Side-chain substitutions in a nanobody against an SprT-like protein

The target was an SprT-like domain-containing protein from Holophagaceae.

Target sequence: MSRCAGLFVIEKDRRGIWRPEIRLSTPLLRRRDWPWPVQVCGCNCRNPEDVVRRILEHELLHYKLWKDGVDWGHTDRFRDLAWAAFSHQSITHGIGTEA

Starting nanobody, numbered sequentially along the chain: QLQLVESGGGLVQAGGSLRLSCTASGFTRYMGWFRQGPGKEREFVASIDVGDGSTYYADSVKGRFTISRDNAKNTLYLQMNSLKSEDTAVYYCAAVRGFASGFFDESTMFSYWGKGTRVTVSS

Co-folded model of the target and the binder:
């Protein structure tokens, strides 16, 4: 398992309507003793707030594509949008220790 | 409202086996087992993607536990072999009725939970 701290989830509510949700890992997002900087989405993060921001940017891209009615996975379209919108240099959003 | 009902817990000697069951009252996409031992936090055990059959296991149970599902009965199974005292816990069935961009081995992935079934492994 990668050290992913966020997920985009589509789940059916009680009315039978598919609802989007972003879910976050409290243990990973509260951790402050990472060997900073860490990489999330191919971006250097210097503090926990940077990590949360990059995670949310990534999950919001899934939401955008889902709302547009297209393949919302880690496609070439996802990669191009992530680069154009947020300068993400990777479509993986695990918390890494590589600079 | 989705309901999950676990069964099959009990007392077993170390080295023994048990099979847990969890019946879901409706559609599920991901199902899994978590457990909470005495004085410990709830931890991931195993999960299955109901759609494609992919399975995931915590390292502590890999090779000893097998997760499976009977789609016709909406029933999730956990076959537990070579049981150790460390496996003593309340085991919880968990589920998601939708799709996700990946997998979490944390409870925050799962929206629906059973009440649990107790497993005690004695020496």
């Amino acid at each position: 398992m990668s050290r992913c701290a966020g997920l985009f989830v589509i789940e059916k509510d009680r009315r039978g309507i598919w609802r989007p949700e972003i879910r976050l890992s409290t243990p990973l997002l509260r951790r402050r003793d990472w060997p900073w900087p860490v990489q999330v989405c191919g971006c250097n993060c210097r503090n926990p707030e940077d990590v949360v921001r990059r995670i949310l940017e990534h999950e919001l891209l899934h939401y955008k594509l889902w709302k547009d009615g297209v393949d919302w996975g880690h496609t070439d379209r996802f990669r191009d949008l992530a680069w154009a919108a947020f300068s993400h240099q990777s479509i993986t959003h695990g918390i890494g220790t590589e600079a | 409202q989705l309901q999950l009902v676990e069964s099959g817990g009990g007392l077993v000697q170390a080295g023994g086996s048990l099979r847990l069951s969890c019946t879901a009252s409706g559609f599920t996409r991901y199902m899994g087992w978590f457990r909470q031992g005495p004085g410990k936090e709830r931890e991931f055990v195993a999960s299955i993607d109901v759609g494609d059959g992919s399975t995931y296991y915590a390292d502590s149970v890999k090779g000893r536990f097998t997760i499976s599902r009977d789609n016709a009965k909406n029933t999730l199974y956990l076959q537990m072999n070579s049981l150790k005292s460390e496996d003593t816990a309340v085991y919880y069935c968990a589920a998601v009725r939708g799709f996700a961009s990946g997998f979490f081995d944390e409870s925050t992935m799962f929206s629906y939970w059973g009440k649990g079934t107790r497993v005690t492994v004695s020496s």

All structures and binding changes described here were predicted by computation, and none was measured.

The first design carried p.Ala100Pro, and the model predicted improved binding. Binder Ala100 had made no consistent contact, whereas proline rested against target Leu7, and binder Val96 also reached target Val9. The ring probably added nonpolar surface while stiffening the loop beside this target strand. This design became the running best.

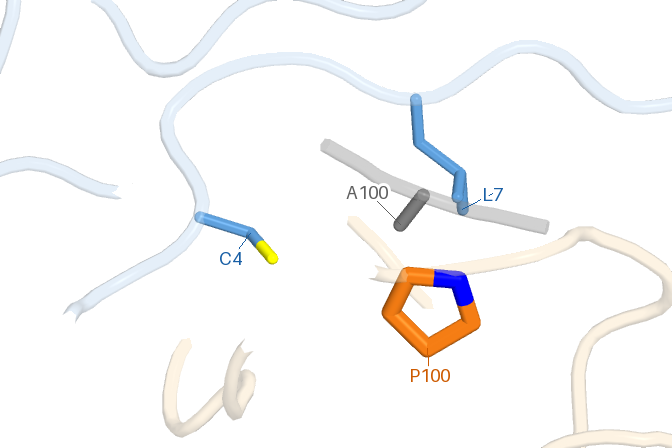
The p.Ala100Pro site near target Cys4 and Leu7, with the old binder laid onto the new pose, the old side chain gray, the new one orange and target residues blue. Throughout, dashed lines are the polar contacts of just the one model drawn; the text follows the consensus of the predictions, so the two can differ.

For p.Tyr112Arg, the predicted verdict was strongly unfavorable. Binder Tyr112 had lain against target Glu11 and hydrogen-bonded to it, but the arginine variant could not be placed reliably. Although arginine looks a natural partner for glutamate, the aromatic ring may have mattered more than opposite charge. Tyrosine stayed.

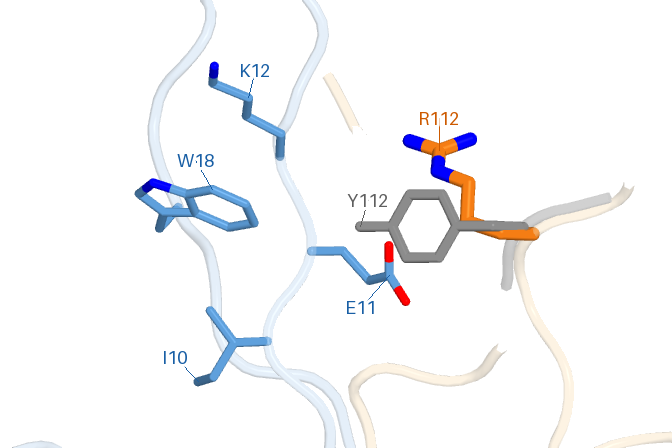
The p.Tyr112Arg variant laid onto the earlier pose, beside target Glu11, Lys12 and Trp18.

With p.Val96Leu included, the binder was expected to underperform the running best. Valine had touched target Leu7 and Val9, and leucine left the binding geometry uncertain. Both are hydrophobic, so the preference presumably lay in valine's shorter, beta-branched shape, which was retained.

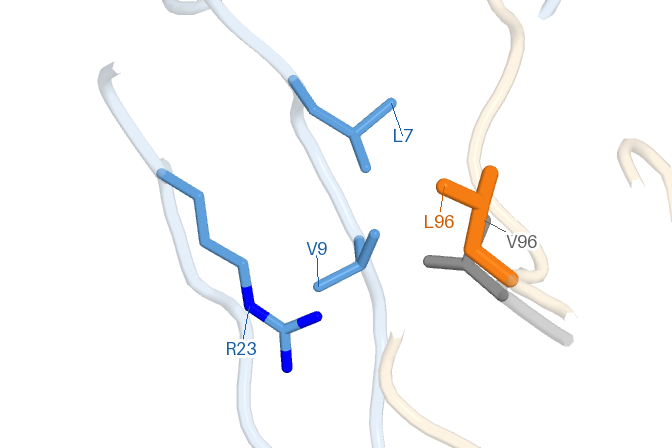
The p.Val96Leu site with target Leu7, Val9 and Arg23.

The model's output for p.Phe99Leu together with p.Ser101Tyr was greatly impaired binding. Binder Phe99 had covered target Trp72 and Gly73, while binder Ser101 had touched target Thr92 and hydrogen-bonded to the backbone and side chain of target His93. No dependable complex emerged. Tyrosine may have been too bulky for the serine's site, but the effects could not be separated, and both substitutions were dropped.

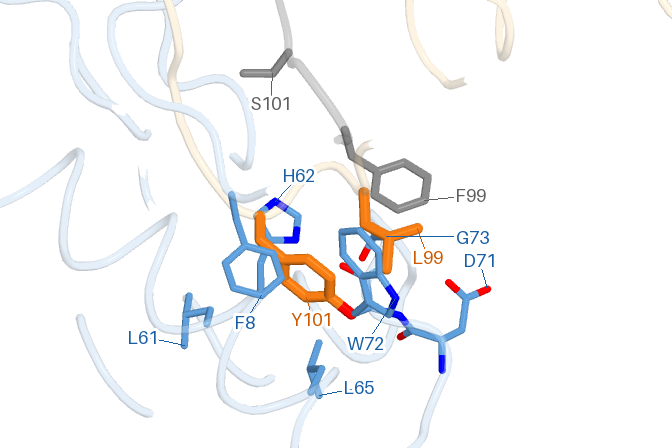
The p.Phe99Leu and p.Ser101Tyr variant laid onto the earlier pose, near target Phe8, His62, Trp72 and Gly73.

For p.Phe99Tyr, the computed verdict was neutral. Tyrosine kept the contacts with target Trp72 and Gly73 and added His62. Elsewhere, binder Glu106 reached target Pro27, while binder Ser101 lost its hydrogen bond to the side chain of target His93. The gains and the loss may have offset each other, and the running best was unchanged.

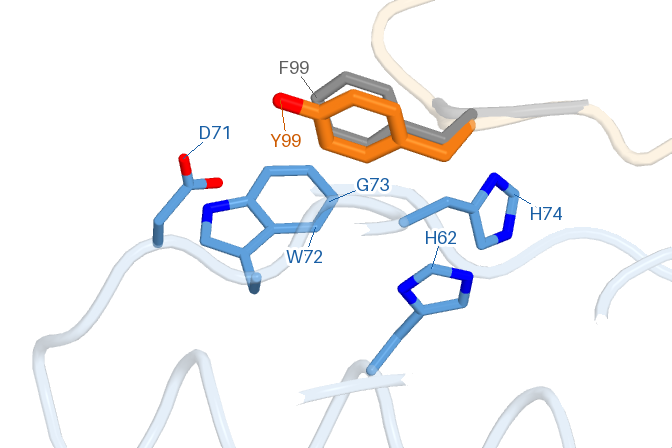
The p.Phe99Tyr site with target His62, Trp72 and Gly73.

Carrying both p.Arg97Asn and p.Phe99Val, the binder was predicted to outbind the running best by a wide margin. Binder Arg97 had leaned on target Trp18. Asn97 instead paired its main chain with that of target Ile10, with further hydrogen bonding to the Ile10 backbone and from its own backbone to target Glu11. A short amide plausibly suited this close approach to a strand.

Binder Val99 kept target Trp72 and exchanged Gly73 for His62 and His74. Binder Arg29 also settled against target Trp72, while binder Ser101 lost touch with target Thr92. This comparison alone could not divide the credit, and both substitutions passed into the new running best.

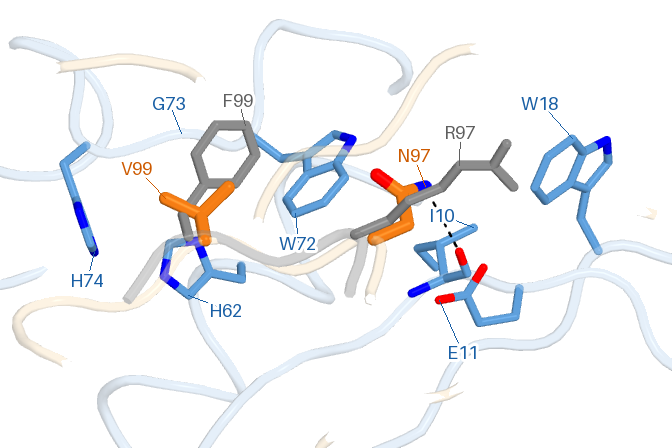
The p.Arg97Asn and p.Phe99Val sites with target Ile10, Glu11, Trp18, His62, Trp72 and His74.

For the reversal p.Asn97Arg, the model returned much weaker binding. Arginine preserved the main-chain pairing with target Ile10, lay against Ile10 and Trp18, and formed a salt bridge with Glu11. However, asparagine's other hydrogen bonds disappeared, and binder Phe103 lost its contact with target Met1 and its backbone pairing with Ser2. Since binder Val99 was still present, this isolated the value of Asn97, whose backbone fit apparently outweighed a salt bridge. Asparagine stayed.

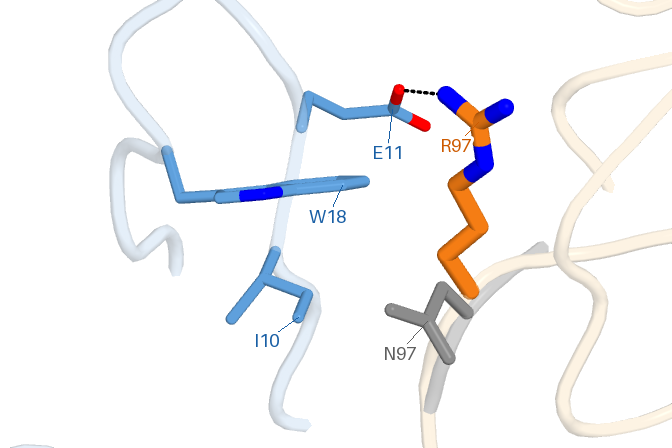
The p.Asn97Arg site with target Ile10, Glu11 and Trp18.

The predicted verdict on p.Tyr112Trp was neutral. Like tyrosine, tryptophan rested on target Glu11 and hydrogen-bonded to it. Binder Asn97 gained packing against that glutamate as binder Ser111 lost it. Either aromatic hydrogen-bond donor seemed adequate, and the running best kept tyrosine.

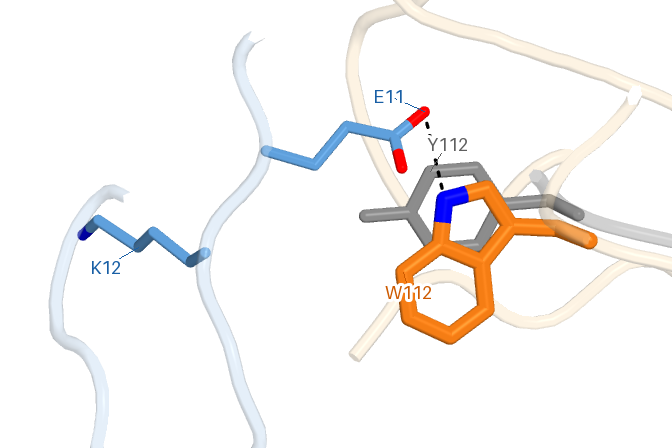
The p.Tyr112Trp site with target Glu11 and Lys12.

With p.Ser101Glu, predicted binding fell far below the running best. Serine had hydrogen-bonded to the backbones of target Ile91 and His93 and to the His93 side chain. Glutamate merely pressed against target Ile91 and Thr92, and binder Asp105 lost contact with target Arg3. A longer side chain with no hydroxyl to donate probably could not reproduce that network, so serine remained.

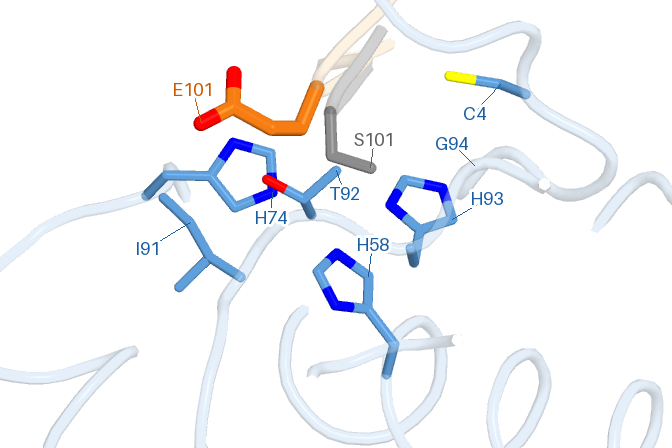
The p.Ser101Glu site with target Ile91, Thr92 and His93.

The model indicated impaired binding for p.Phe103Met. Backbone pairing with target Ser2 and Cys4 survived, but where phenylalanine had spanned target Met1, Ser2 and Arg3, methionine covered only Met1 and Arg3. Binder Asp105 again lost target Arg3. The broad ring likely fitted the target's N-terminal segment better than a flexible chain, and it was kept.

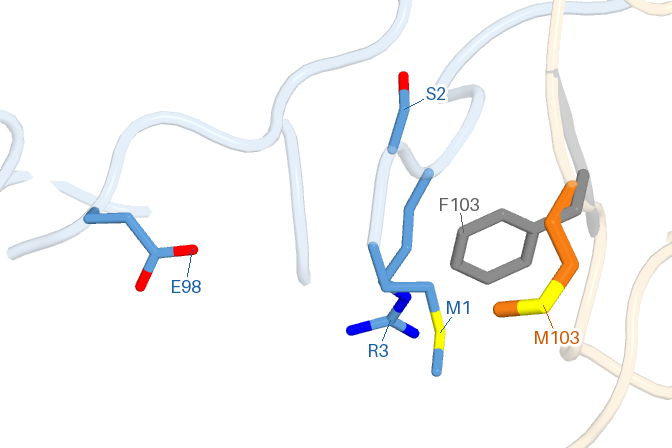
The p.Phe103Met site with target Met1, Ser2 and Arg3.

For p.Ser101Trp combined with p.Ser111Lys, the computed verdict was strongly unfavorable. Binder Ser101 had hydrogen-bonded to target Ile91 and His93, and binder Ser111 to target Glu11 and Arg23. The variant had no trustworthy bound arrangement. Crowding by tryptophan or repulsion between lysine and target Arg23 could have been responsible, and neither substitution was carried forward.

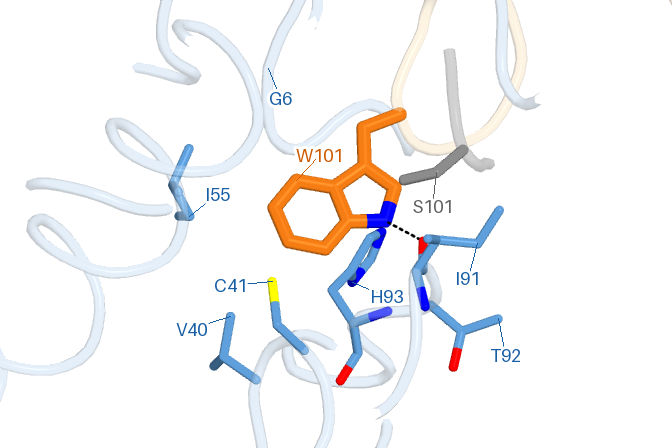
The p.Ser101Trp site with target Ile91, Thr92 and His93.

A binder bearing p.Val96Ser and p.Pro100Thr was expected to trail the running best badly. Both original residues had contacted target Leu7, with the valine also reaching Val9, and the model could not position the variant with any certainty. Hydroxyl groups probably suited this nonpolar patch poorly, and losing proline may have loosened the loop. The pair was discarded with its separate effects unresolved.

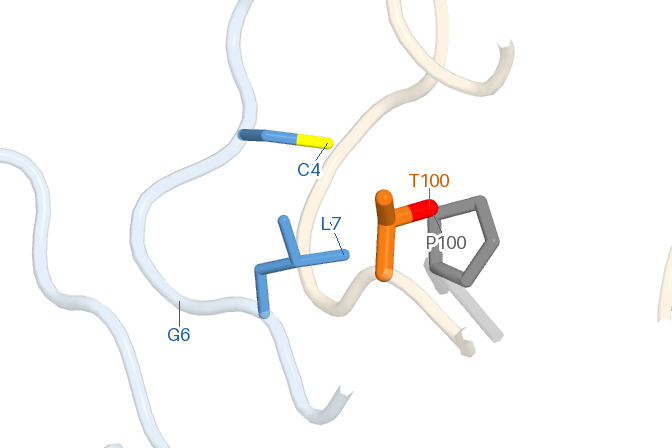
The p.Pro100Thr site with target Cys4, Gly6 and Leu7.

The model's output for p.Glu106Trp was severely impaired binding. Glutamate's hydrogen bond to target Ser25 vanished, and tryptophan found no lasting partner. The binder shifted on the target: its Arg29 gained a salt bridge with target Asp71, but its Val96 left target Leu7 and its Asn97 lost hydrogen bonds to target Ile10 and Glu11. The indole may not have fitted the original arrangement, and glutamate stayed.

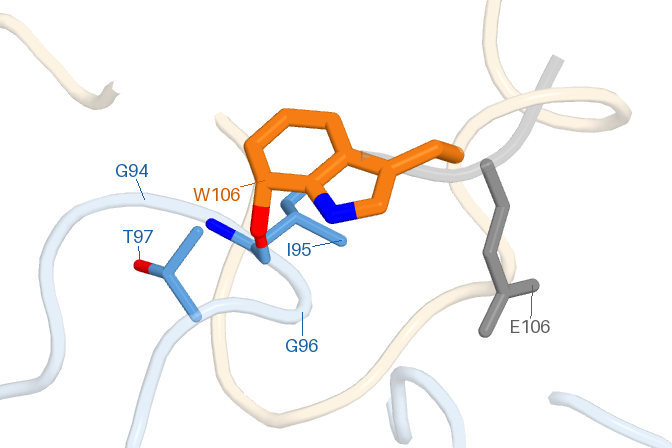
The p.Glu106Trp site with the old binder laid onto the new pose, showing target Gly94, Ile95, Gly96 and Thr97.

The predicted verdict on p.Phe103Glu was unfavorable. Main-chain bonds to target Ser2 and Cys4 persisted, but packing at this position shrank to target Met1 alone. New contacts from binder Ser101 to target His93 and binder Met109 to target Leu7 apparently did not compensate. This again suggested a role for the ring, which was retained.

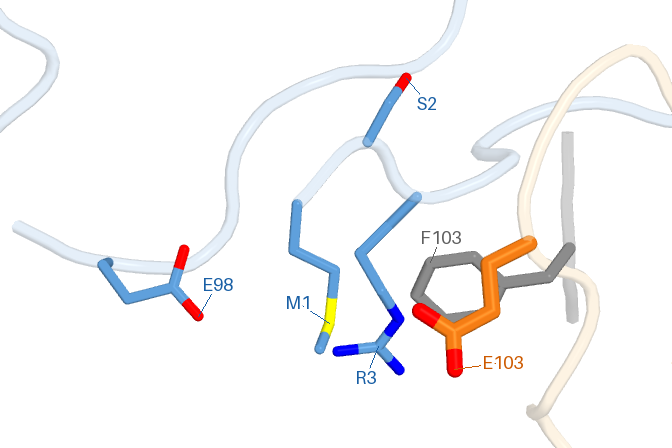
The p.Phe103Glu site with target Met1, Ser2, Arg3 and Glu98.

With p.Arg29Tyr and p.Phe103Met together, modelled binding fell well short of the running best. Binder Arg29 had rested on target Trp72, and binder Phe103 along the target's N-terminus. No reliable placement was found for the variant. Methionine alone had carried a smaller penalty, so the tyrosine probably added to the damage, at least in this combination. Neither was kept.

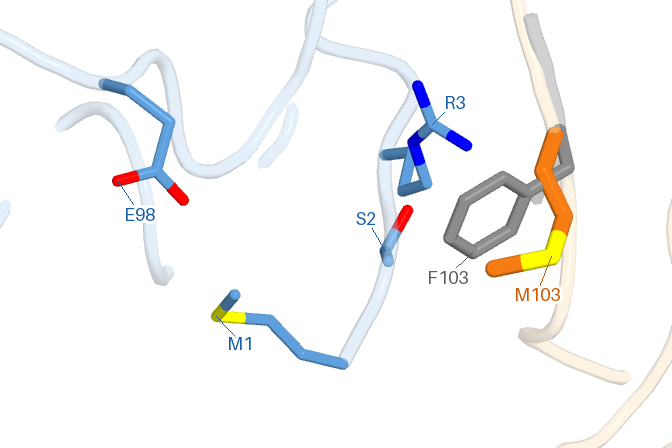
The p.Phe103Met site beside target Met1, Ser2, Arg3 and Glu98.

For p.Phe110Gln, the model predicted greatly impaired binding. Both side chains only grazed target Arg23, so direct contact did not explain the result. Despite some gains elsewhere, binder Arg29 lost target Trp72 and binder Asn97 lost hydrogen bonds to target Ile10 and Glu11. Phenylalanine may have supported the binding loop from within, and it remained in place.

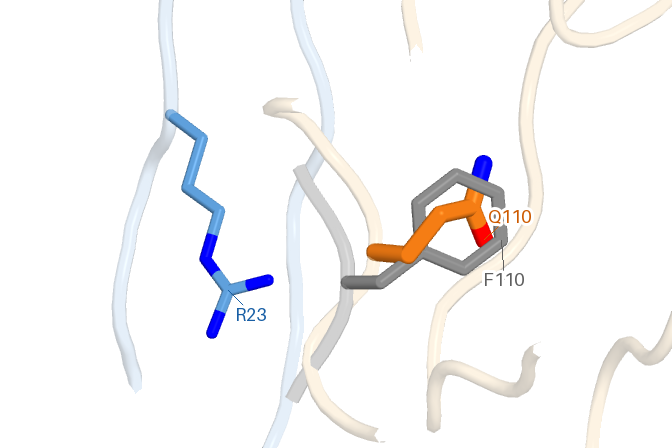
The p.Phe110Gln site with target Arg23.

The computed verdict on p.Phe104Ser with p.Glu106Met was strongly unfavorable. Binder Phe104 had lain against target Leu7, whereas serine scarcely reached target Cys4. Methionine touched target Pro27 but gave up glutamate's hydrogen bond to target Ser25. Lost hydrophobic cover, the lost polar contact or both could account for the drop, and the running best stood.

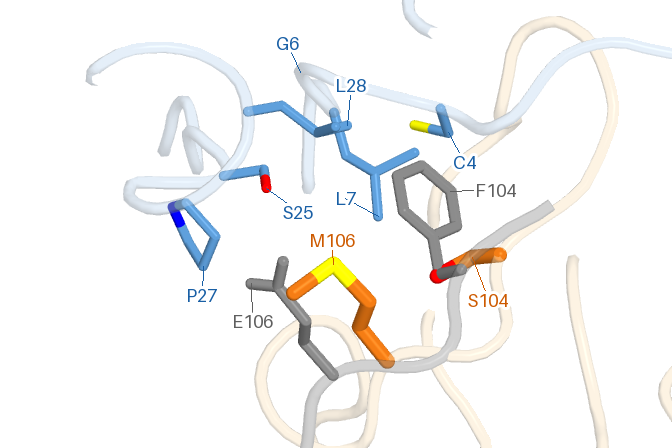
The p.Phe104Ser and p.Glu106Met sites with target Cys4, Leu7, Ser25 and Pro27.

With p.Val99Tyr and p.Phe103Tyr included, the binder was expected to underperform the running best. Binder Tyr99 retained target His62 and Trp72 but traded His74 for Gly73, while binder Tyr103 reproduced phenylalanine's contacts. These small differences offered no clear explanation, and neither substitution was adopted.

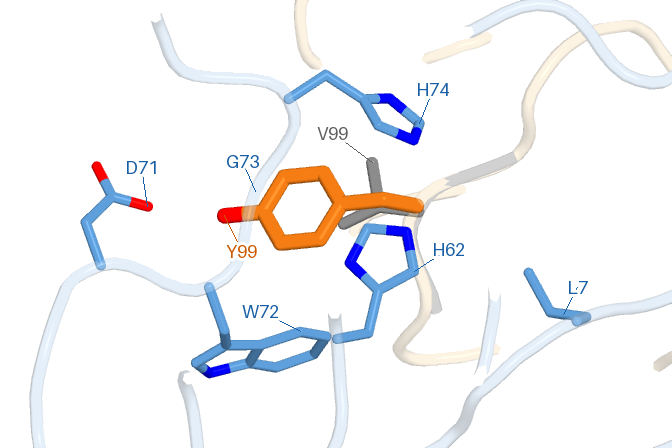
The p.Val99Tyr site with target His62, Trp72, Gly73 and His74.

The model's output for p.Phe104Leu was greatly improved binding. Phenylalanine had contacted target Leu7, and leucine engaged both Leu7 and Cys4. Binder Pro100, Ser101 and Glu106 gained packing against target Cys4, His93 and Arg3, respectively. In exchange, binder Val99 lost target His74, and binder Ser101 lost hydrogen bonds to the target's Ile91 backbone and His93 side chain. The smaller hydrophobe probably let the loop seat more closely, and this design became the running best.

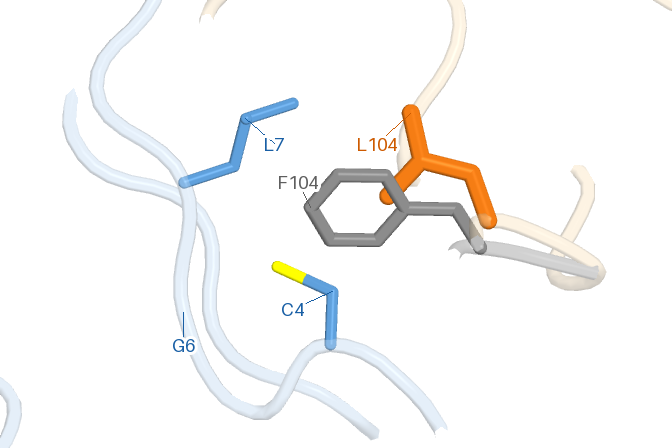
The p.Phe104Leu site with target Cys4, Gly6 and Leu7.

The best design overall combined p.Arg97Asn, p.Phe99Val, p.Ala100Pro and p.Phe104Leu, and was predicted to bind far better than the starting nanobody, with a confidently modelled interface.

Final sequence: QLQLVESGGGLVQAGGSLRLSCTASGFTRYMGWFRQGPGKEREFVASIDVGDGSTYYADSVKGRFTISRDNAKNTLYLQMNSLKSEDTAVYYCAAVNGVPSGFLDESTMFSYWGKGTRVTVSS

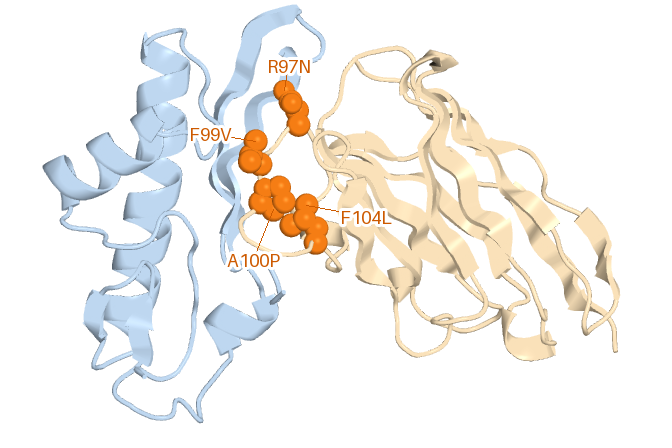
The whole final complex, with the target pale blue, the binder pale orange and the side chains that differ from the start as orange spheres.

Against this target, the predictions favored a binding loop that joined compact hydrophobic side chains to backbone hydrogen bonding. Binder Val96, Pro100, Leu104 and Met109 surrounded target Leu7, with leucine preferred to phenylalanine at 104 and valine to leucine at 96. Asn97 suited the target strand at Ile10 and Glu11, and Phe103 suited the target's N-terminus. Binder Val99 and Arg29 contacted target Trp72, although valine's own benefit was not established.

Around that core, the predictions favored a small hydroxyl at binder position 101 beside target His93, glutamate at 106 beside target Ser25, and tyrosine or tryptophan at 112 against target Glu11. Binder Ser111 bridged target Glu11 and Arg23, and binder Phe110 was worth keeping despite little direct contact. The predictions argued against larger side chains at binder positions 101 and 106, arginine at 97 or 112, loss of the ring at 103 or 110, and polar replacements around target Leu7, though those were tried only in pairs of substitutions.